Designing an antibody Fv against a GntR-type helix-turn-helix protein

The site on this target, an HTH GntR-type domain-containing protein from Actinocatenispora, sets oily side chains beside charged and polar ones. A binder has to cover that mixed surface without stranding polar groups away from water. All structures and changes in binding described here are computed, and none was measured.

Target sequence: MSLDPDGMTPMYVQLADLIAARISSGEYRRRIPSEETFRQEFGLARQTIRKAIALLRDRDLVVTSRRGTWIKGQE

Starting Fv, numbered sequentially along each chain: VH: EVKLQESGPGLVAPSQSLSITCTVSGFSLTSYIVNWVRQPPGKGLEWLGMIFIFGQTAYNSALKSRLSISKDNSKSQVFLKMNSLQTDDTARYYCARNPVSITSRGMDYWGQGTSVTVSS VL: DIELTQSPASLAVSLGQRATISCRASKSVIKDRKDYLFWYQQKPGQPPKLLIYLASNRASGVPDRFWGSGSGTDFTLNIHPVEEEDAATYYCQHSLFKSVTFGAGTKLEIK

Folding the sequences together gives this model.
């Protein structure tokens, strides 16, 4: 079990790690899903989704343009 | 092998509470949404609610005040509690999984359902 | 909340003919360029089985004689050619952010 909603790690960090794993496994190609798609799939507040994506940007895994959030090295 | 199995009380007296357990195998509750759906005899499907992988819940607005959904990821169990049962709550109660992915695929696996009769 | 109206409530179709089942949503089910509309088949004594996801995609193992079409508020499920095993009740379902609704169902009989 990789998720612990009641654990010490903030939920947005757990989400960022999950998305990073999906990037690494090839589930996503070129772009990751929109914030709205993540909101519908995970049931989390929009700000939590945004924090997770911001963390992915800080980790240099994605870059955001007006056409979406792109996986670094796959644009 | 993906499997969901509901276990409930069968018979419940009016005004009492219903508790049903959905035990899952072949997948993790940290990777799939679980829905609760009921079907009165000879009638259509009625969505009751769902629990997301991080534990957030959503409920049918008409029934929200009477419903509670929870889960235990380590036991692979999802729980439905429904209060203040009346005879029109008589139905078959199902749990069904929904994948969390970029191409939401609907409720792809269902349990066989458990029959609940509300009668004095 | 979005309501789904299925029509007809029942229909009888001869073997080999086309069955067409309608689902109309009270509001658009489009989000992020996807139609969040799903079709299920239910045979007596069995749980529902997913047929179509996101309006037009067949679920694994579903024959290509089943197909969905439509967008926004108006959707159809088509079965052609109809076979004996298709006698069942068919439900449409939408799912948008914490809101899930089923249509009332359409019973298909083989005449």
């Amino acid at each position: 079990m990789s998720l612990d909603p009641d654990g010490m790690t903030p939920m947005y960090v757990q989400l960022a790690d999950l998305i990073a794993a999906r990037i690494s496994s090839g589930e996503y190609r070129r772009r990751i899903p929109s914030e709205e798609t993540f909101r519908q799939e995970f049931g989390l507040a929009r700000q939590t989704i945004r924090k997770a994506i911001a963390l992915l940007r800080d980790r240099d895994l994605v870059v955001t343009s007006r056409r979406g959030t792109w996986i670094k090295g796959q644009e | 092998e993906v499997k969901l199995q509901e276990s409930g009380p069968g018979l419940v007296a009016p005004s009492q509470s219903l508790s049903i357990t959905c035990t899952v195998s072949g997948f993790s509750l940290t990777s799939y949404i679980v829905n609760w759906v009921r079907q009165p005899p000879g009638k259509g499907l009625e969505w009751l609610g769902m629990i997301f992988i991080f534990g957030q819940t959503a409920y049918n607005s008409a029934l929200k005040s009477r419903l509670s959904i929870s889960k235990d990821n380590s036991k692979s169990q999802v729980f439905l509690k429904m209060n203040s049962l009346q005879t029109d709550d008589t139905a078959r109660y199902y749990c069904a999984r929904n994948p969390v992915s970029i191409t939401s695929r609907g409720m792809d696996y269902w349990g066989q359902g458990t029959s609940v009769t509300v009668s004095s | 909340d979005i309501e789904l109206t299925q029509s007809p409530a029942s229909l009888a179709v001869s073997l080999g003919q086309r069955a067409t089942i309608s689902c109309r949503a009270s509001k658009s089910v489009i989000k992020d360029r996807k139609d969040y509309l799903f079709w299920y088949q239910q045979k007596p004594g069995q749980p529902p089985k997913l047929l179509i996801y996101l309006a037009s995609n067949r679920a694994s193992g579903v024959p290509d004689r089943f197909w969905g079409s439509g967008s926004g508020t108006d959707f159809t499920l088509n079965i052609h050619p109809v076979e004996e095993e298709d006698a069942a009740t068919y439900y449409c379902q939408h799912s948008l952010f914490k809101s899930v609704t089923f249509g009332a169902g359409t019973k298909l009989e083989i005449k």

Round 1 combines heavy-chain Phe52Leu and light-chain Phe97Leu. The first ring rests on target Glu41, Phe42 and Gly43, the second on target Arg39 and Gln40. The pair is predicted to hinder binding severely. No reliable pose emerges; leucine may be a poor substitute for a flat ring at either position.

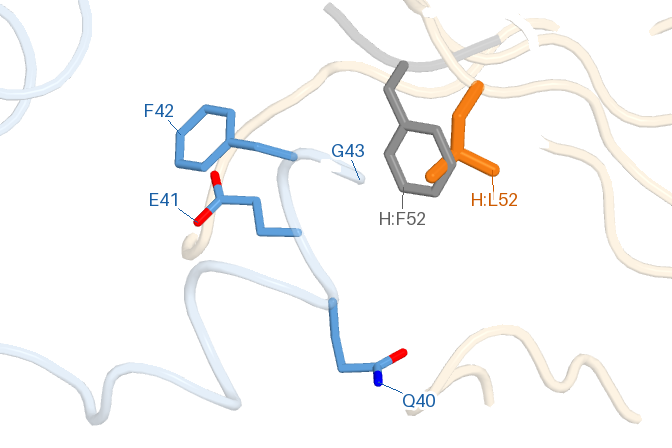
Heavy-chain Phe52Leu, old side chain gray and new orange, with target Gln40, Glu41, Phe42 and Gly43 in blue. Throughout, dashed lines are the polar contacts of just the one model drawn; the text follows the consensus of the predictions, so the two can differ.

Round 2 tries heavy-chain Phe54Tyr, where the ring sits among target Leu3, Met11, Gln14, Leu15, Phe42 and Leu44. In the modelled complex, this is a strongly affinity-reducing change. The binder cannot be placed confidently, perhaps because this largely hydrophobic pocket cannot accommodate a hydroxyl.

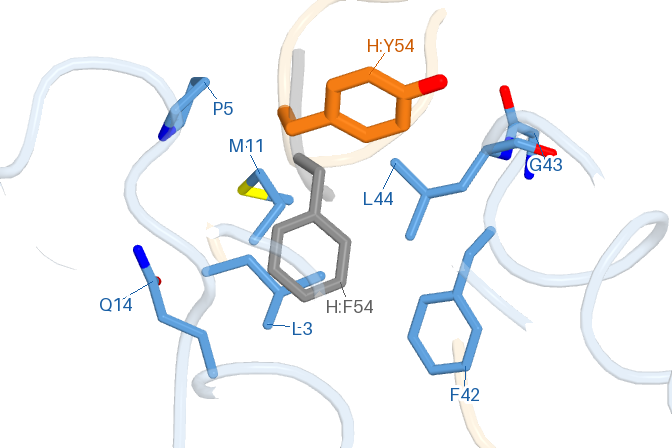
Heavy-chain Phe54Tyr with target Leu3, Met11, Gln14, Phe42 and Leu44.

Round 3 pairs heavy-chain Phe52Tyr, over target Glu41 to Gly43, with light-chain Asp32Gly, whose aspartate hydrogen-bonds to target Ser34 and Thr37. Predicted affinity falls relative to the start. The pose is uncertain, and losing the aspartate's bonds is a plausible but unproven cause.

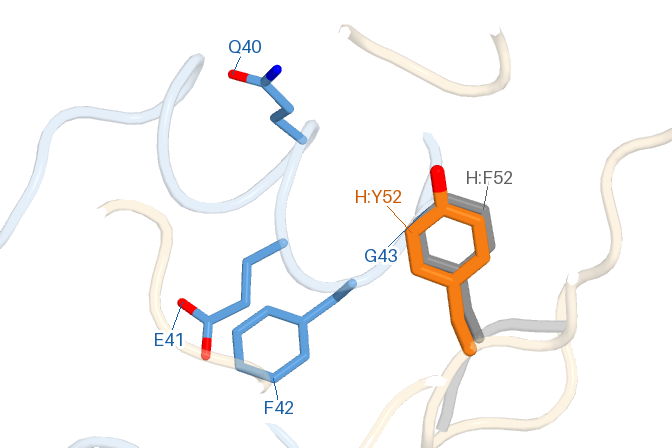
Heavy-chain Phe52Tyr with target Gln40 through Gly43.

Round 4 makes heavy-chain Val100Ser and light-chain Leu96Ile. The valine lies against target Glu41 and Phe42, its backbone bonded to target Arg22; the leucine grazes target Gln40. The variant is predicted to bind more tightly and becomes the best design so far. The serine hydrogen-bonds to target Glu41, while the isoleucine stays peripheral. A small hydroxyl probably suits the acidic neighbour, though neither mutation is tested alone.

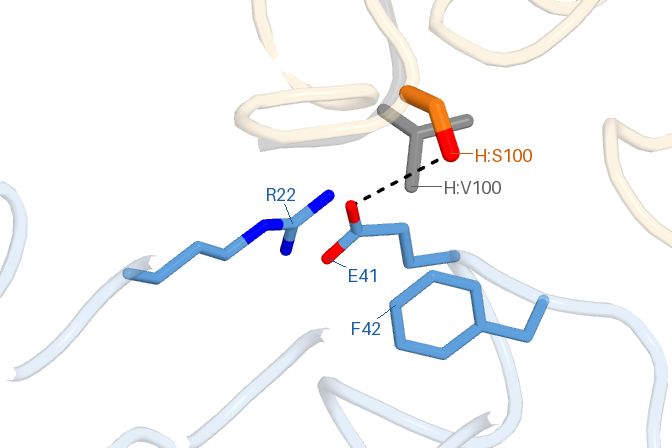
Heavy-chain Val100Ser with target Arg22, Glu41 and Phe42.

Round 5 tries light-chain Lys98Phe, replacing a lysine that hydrogen-bonds to the backbone of target Gly43. The mutation is expected to hinder binding. The ring touches target Arg39, Gln40 and Gly43, but apparently cannot repay the lost bond and the contacts that light-chain Tyr36 and Phe97 give up.

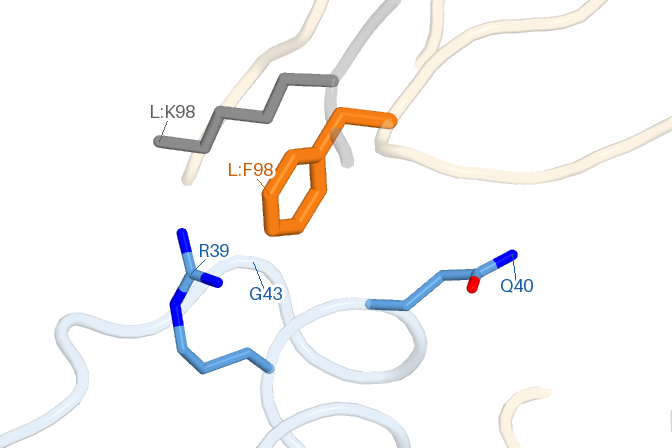
Light-chain Lys98Phe with target Arg39, Gln40 and Gly43.

Round 6 makes heavy-chain Phe54Ile in the hydrophobic pocket, where the ring now also reaches target Leu18. The change is computed to be strongly affinity-reducing. No dependable pose results; a shorter, branched side chain probably fills the pocket poorly.

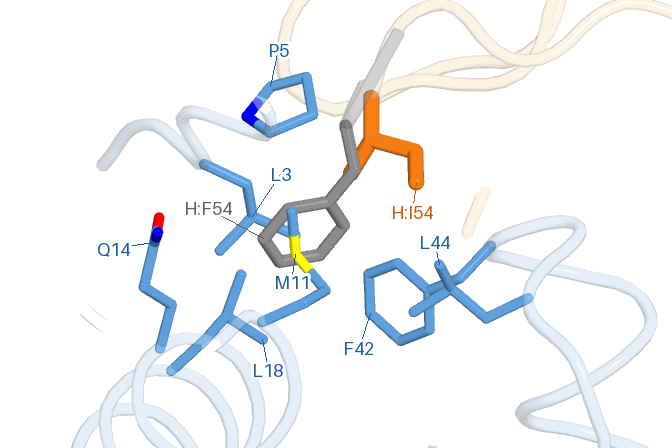
Heavy-chain Phe54Ile with target Leu3, Met11, Leu18, Phe42 and Leu44.

Round 7 combines heavy-chain Ile102Pro and light-chain Ser95Asn, at residues that only brush target Glu41 and Gln40, respectively. Predicted affinity rises, and both mutations are carried forward. The asparagine hydrogen-bonds to target Gln40 through both side chain and backbone, while the proline makes no consistent contact. Amide pairing may explain the gain, as may a stiffer heavy-chain loop.

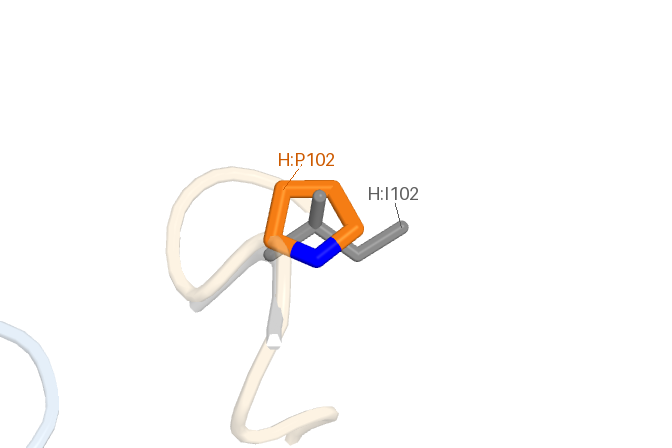
Heavy-chain Ile102Pro, with no target residue near enough to draw.

Round 8 pairs heavy-chain Ser100Tyr with light-chain Phe97Leu. The serine bonds to target Glu41; the phenylalanine contacts target Arg39 and Gly43, its backbone bonded to target Gln40. The variant is predicted to bind far less tightly than the best design so far. Tyrosine leans on target Gln40 and Glu41 without the serine's hydrogen bond, and leucine misses target Gly43. Either loss could matter.

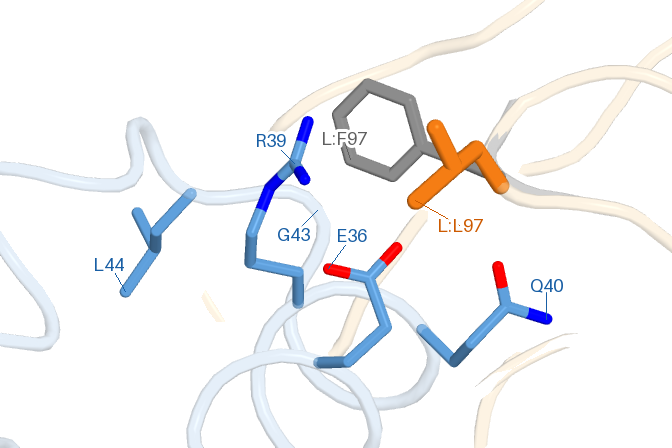
Light-chain Phe97Leu with target Glu36, Arg39, Gln40 and Gly43.

Round 9 makes heavy-chain Ser100Arg and light-chain Asp32Asn, changing the partners of target Glu41 and of target Ser34 and Thr37. Together they are predicted to hinder binding greatly. Arginine forms a salt bridge with target Glu27 but approaches target Arg22, and asparagine keeps only the Ser34 bond. Charge repulsion and lost hydrogen bonds probably outweigh the bridge.

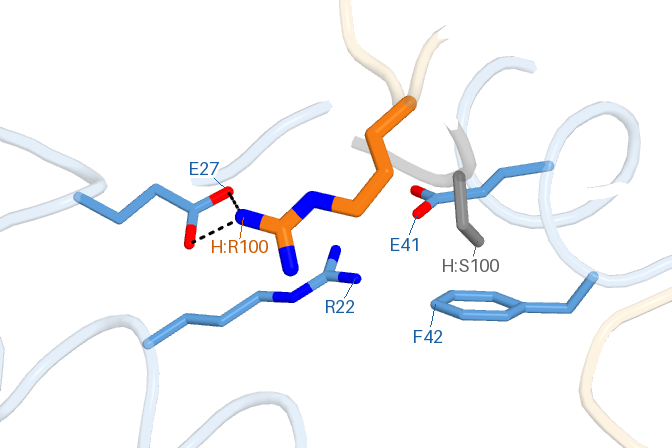
Heavy-chain Ser100Arg with target Arg22, Glu27, Glu41 and Phe42.

Round 10 combines heavy-chain Ile33Tyr and Ile53Gly. The first isoleucine skims target Glu41, and the second rests on target Leu3 and Phe42. This is modelled as a strongly affinity-reducing change. No convincing pose is found; glycine may forfeit hydrophobic contact, or tyrosine may crowd the interface.

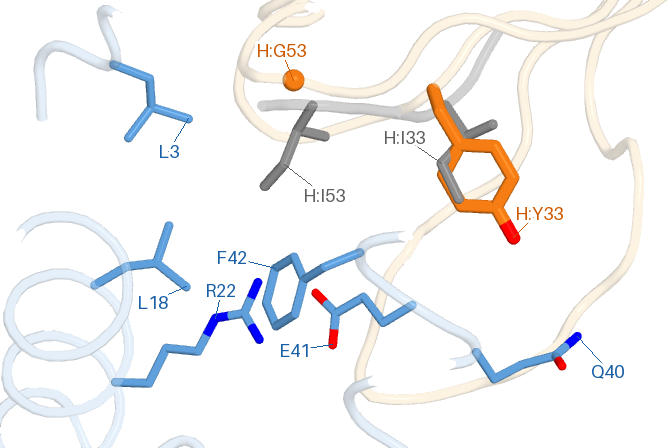
Heavy-chain Ile53Gly and Ile33Tyr laid onto the earlier pose, with target Leu3, Glu41 and Phe42.

Round 11 tries heavy-chain Phe54Ala, at the ring nestled against target Met11, Leu15 and their neighbours. Predicted affinity falls sharply. Alanine reaches only target Leu3, which suggests that filling the pocket matters greatly.

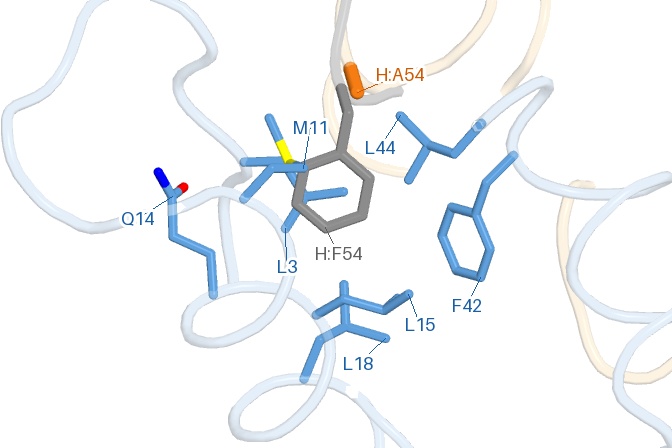
Heavy-chain Phe54Ala with target Leu3, Met11, Leu15, Leu18 and Phe42.

Round 12 joins heavy-chain Phe54Ala and Ser100Trp, altering both the pocket residue and the partner of target Glu41. The variant is expected to bind far less tightly. It has no trustworthy pose, and added bulk elsewhere apparently cannot compensate for an emptied pocket.

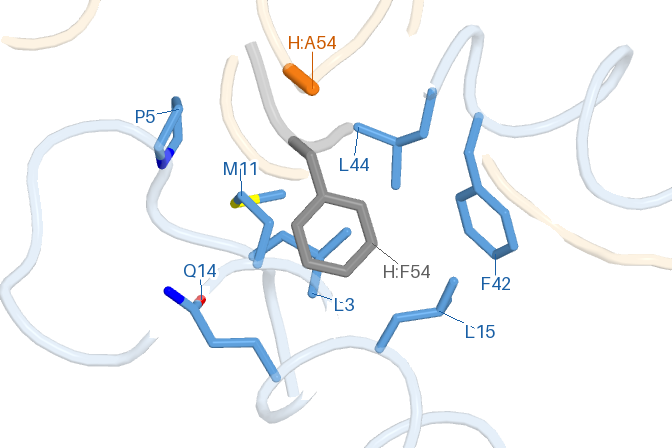
Heavy-chain Phe54Ala with target Leu3, Met11, Gln14, Leu15 and Phe42.

Round 13 pairs heavy-chain Phe52Tyr, over target Glu41 to Gly43, with light-chain Lys98Arg, whose lysine bonds to the target Gly43 backbone. The pair is predicted to be roughly binding-neutral and is not kept. Tyrosine preserves the ring contacts and arginine the hydrogen bond, which probably explains the tie and casts suspicion on light-chain Asp32Gly in round 3.

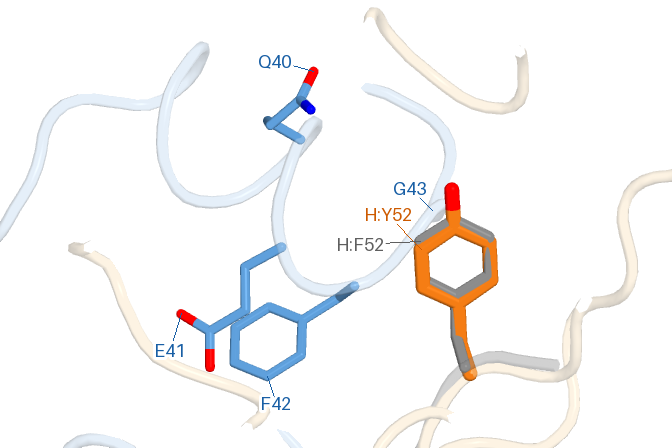
Heavy-chain Phe52Tyr beside target Gln40, Glu41, Phe42 and Gly43.

Round 14 makes light-chain Lys31Leu, where the lysine hardly reaches target Glu36. The change is computed to be affinity-enhancing and is kept. Leucine settles against target Glu36 and Gln40, plausibly on their methylene groups, which may be worth more than a loose charge attraction. Elsewhere, the backbones of heavy-chain Ser100 and Ser101 gain bonds to target Arg22 and Glu41, while Ser101 loses one to target Glu27.

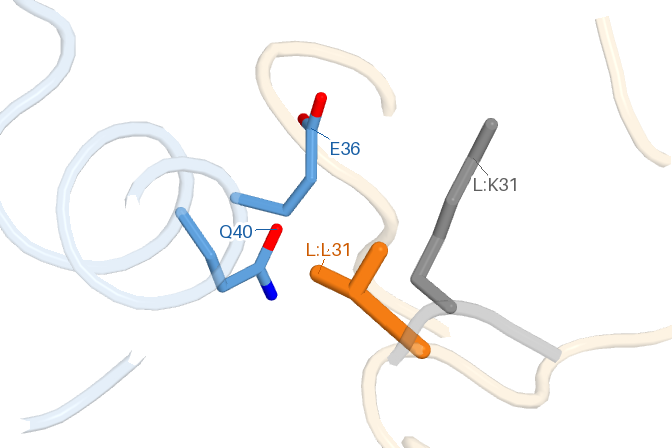
Light-chain Lys31Leu with target Glu36 and Gln40.

Round 15 combines heavy-chain Ser100Asp and light-chain Tyr36Phe. The serine bonds to target Arg22 and Glu41, and the tyrosine lies against target Gln40. Predicted affinity falls steeply relative to the best design so far. Phenylalanine keeps the tyrosine's contact, but aspartate has no stable partner, possibly because target Glu41 repels it.

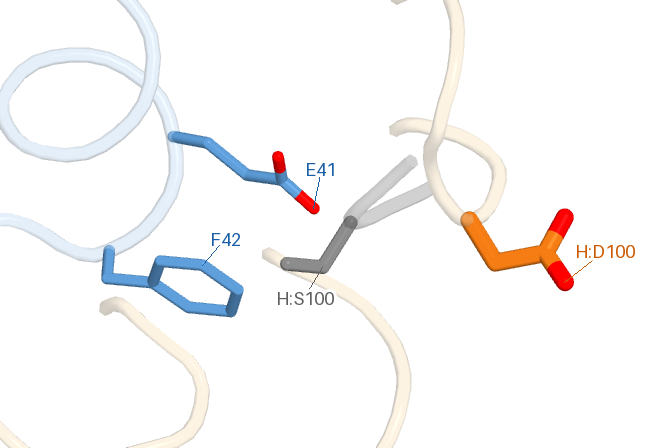
Heavy-chain Ser100Asp with target Glu41 and Phe42.

The best design overall carries heavy-chain Val100Ser and Ile102Pro with light-chain Lys31Leu, Ser95Asn and Leu96Ile. It is predicted to bind far better than the start, through a confidently modelled interface in which the proline now meets target Arg22, Glu27 and Tyr28.

Final sequence: VH: EVKLQESGPGLVAPSQSLSITCTVSGFSLTSYIVNWVRQPPGKGLEWLGMIFIFGQTAYNSALKSRLSISKDNSKSQVFLKMNSLQTDDTARYYCARNPSSPTSRGMDYWGQGTSVTVSS VL: DIELTQSPASLAVSLGQRATISCRASKSVILDRKDYLFWYQQKPGQPPKLLIYLASNRASGVPDRFWGSGSGTDFTLNIHPVEEEDAATYYCQHNIFKSVTFGAGTKLEIK

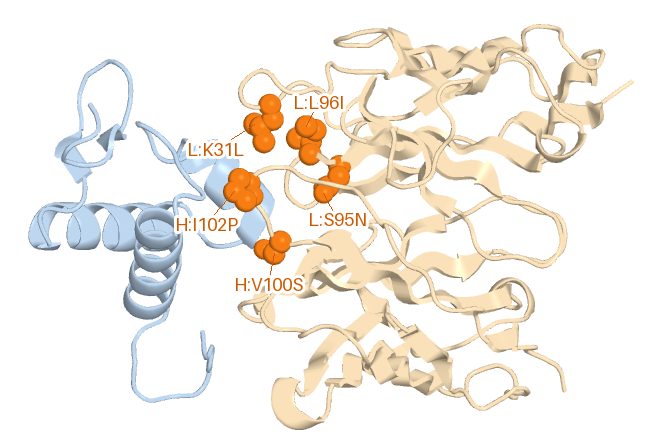
The final complex, target pale blue and binder pale orange, with side chains that differ from the start as orange spheres.

The predictions most clearly favor phenylalanine at heavy-chain 54, filling the target's hydrophobic pocket; tyrosine, isoleucine and alanine each fare much worse. Single mutations also support leucine at light-chain 31, against target Glu36 and Gln40, and a hydrogen-bond donor such as lysine over phenylalanine at light-chain 98, facing target Gly43.

Less certainly, because the mutations come in pairs, the predictions favor aromatic rings at heavy-chain 52 and light-chain 97, isoleucine at heavy-chain 53 and proline at heavy-chain 102. They also favor compact polar partners: heavy-chain Ser100 for target Glu41, light-chain Asn95 for target Gln40, and light-chain Asp32 for target Ser34 and Thr37. They argue against bulk or charge at heavy-chain 100, and against trading an existing hydrogen bond for extra packing.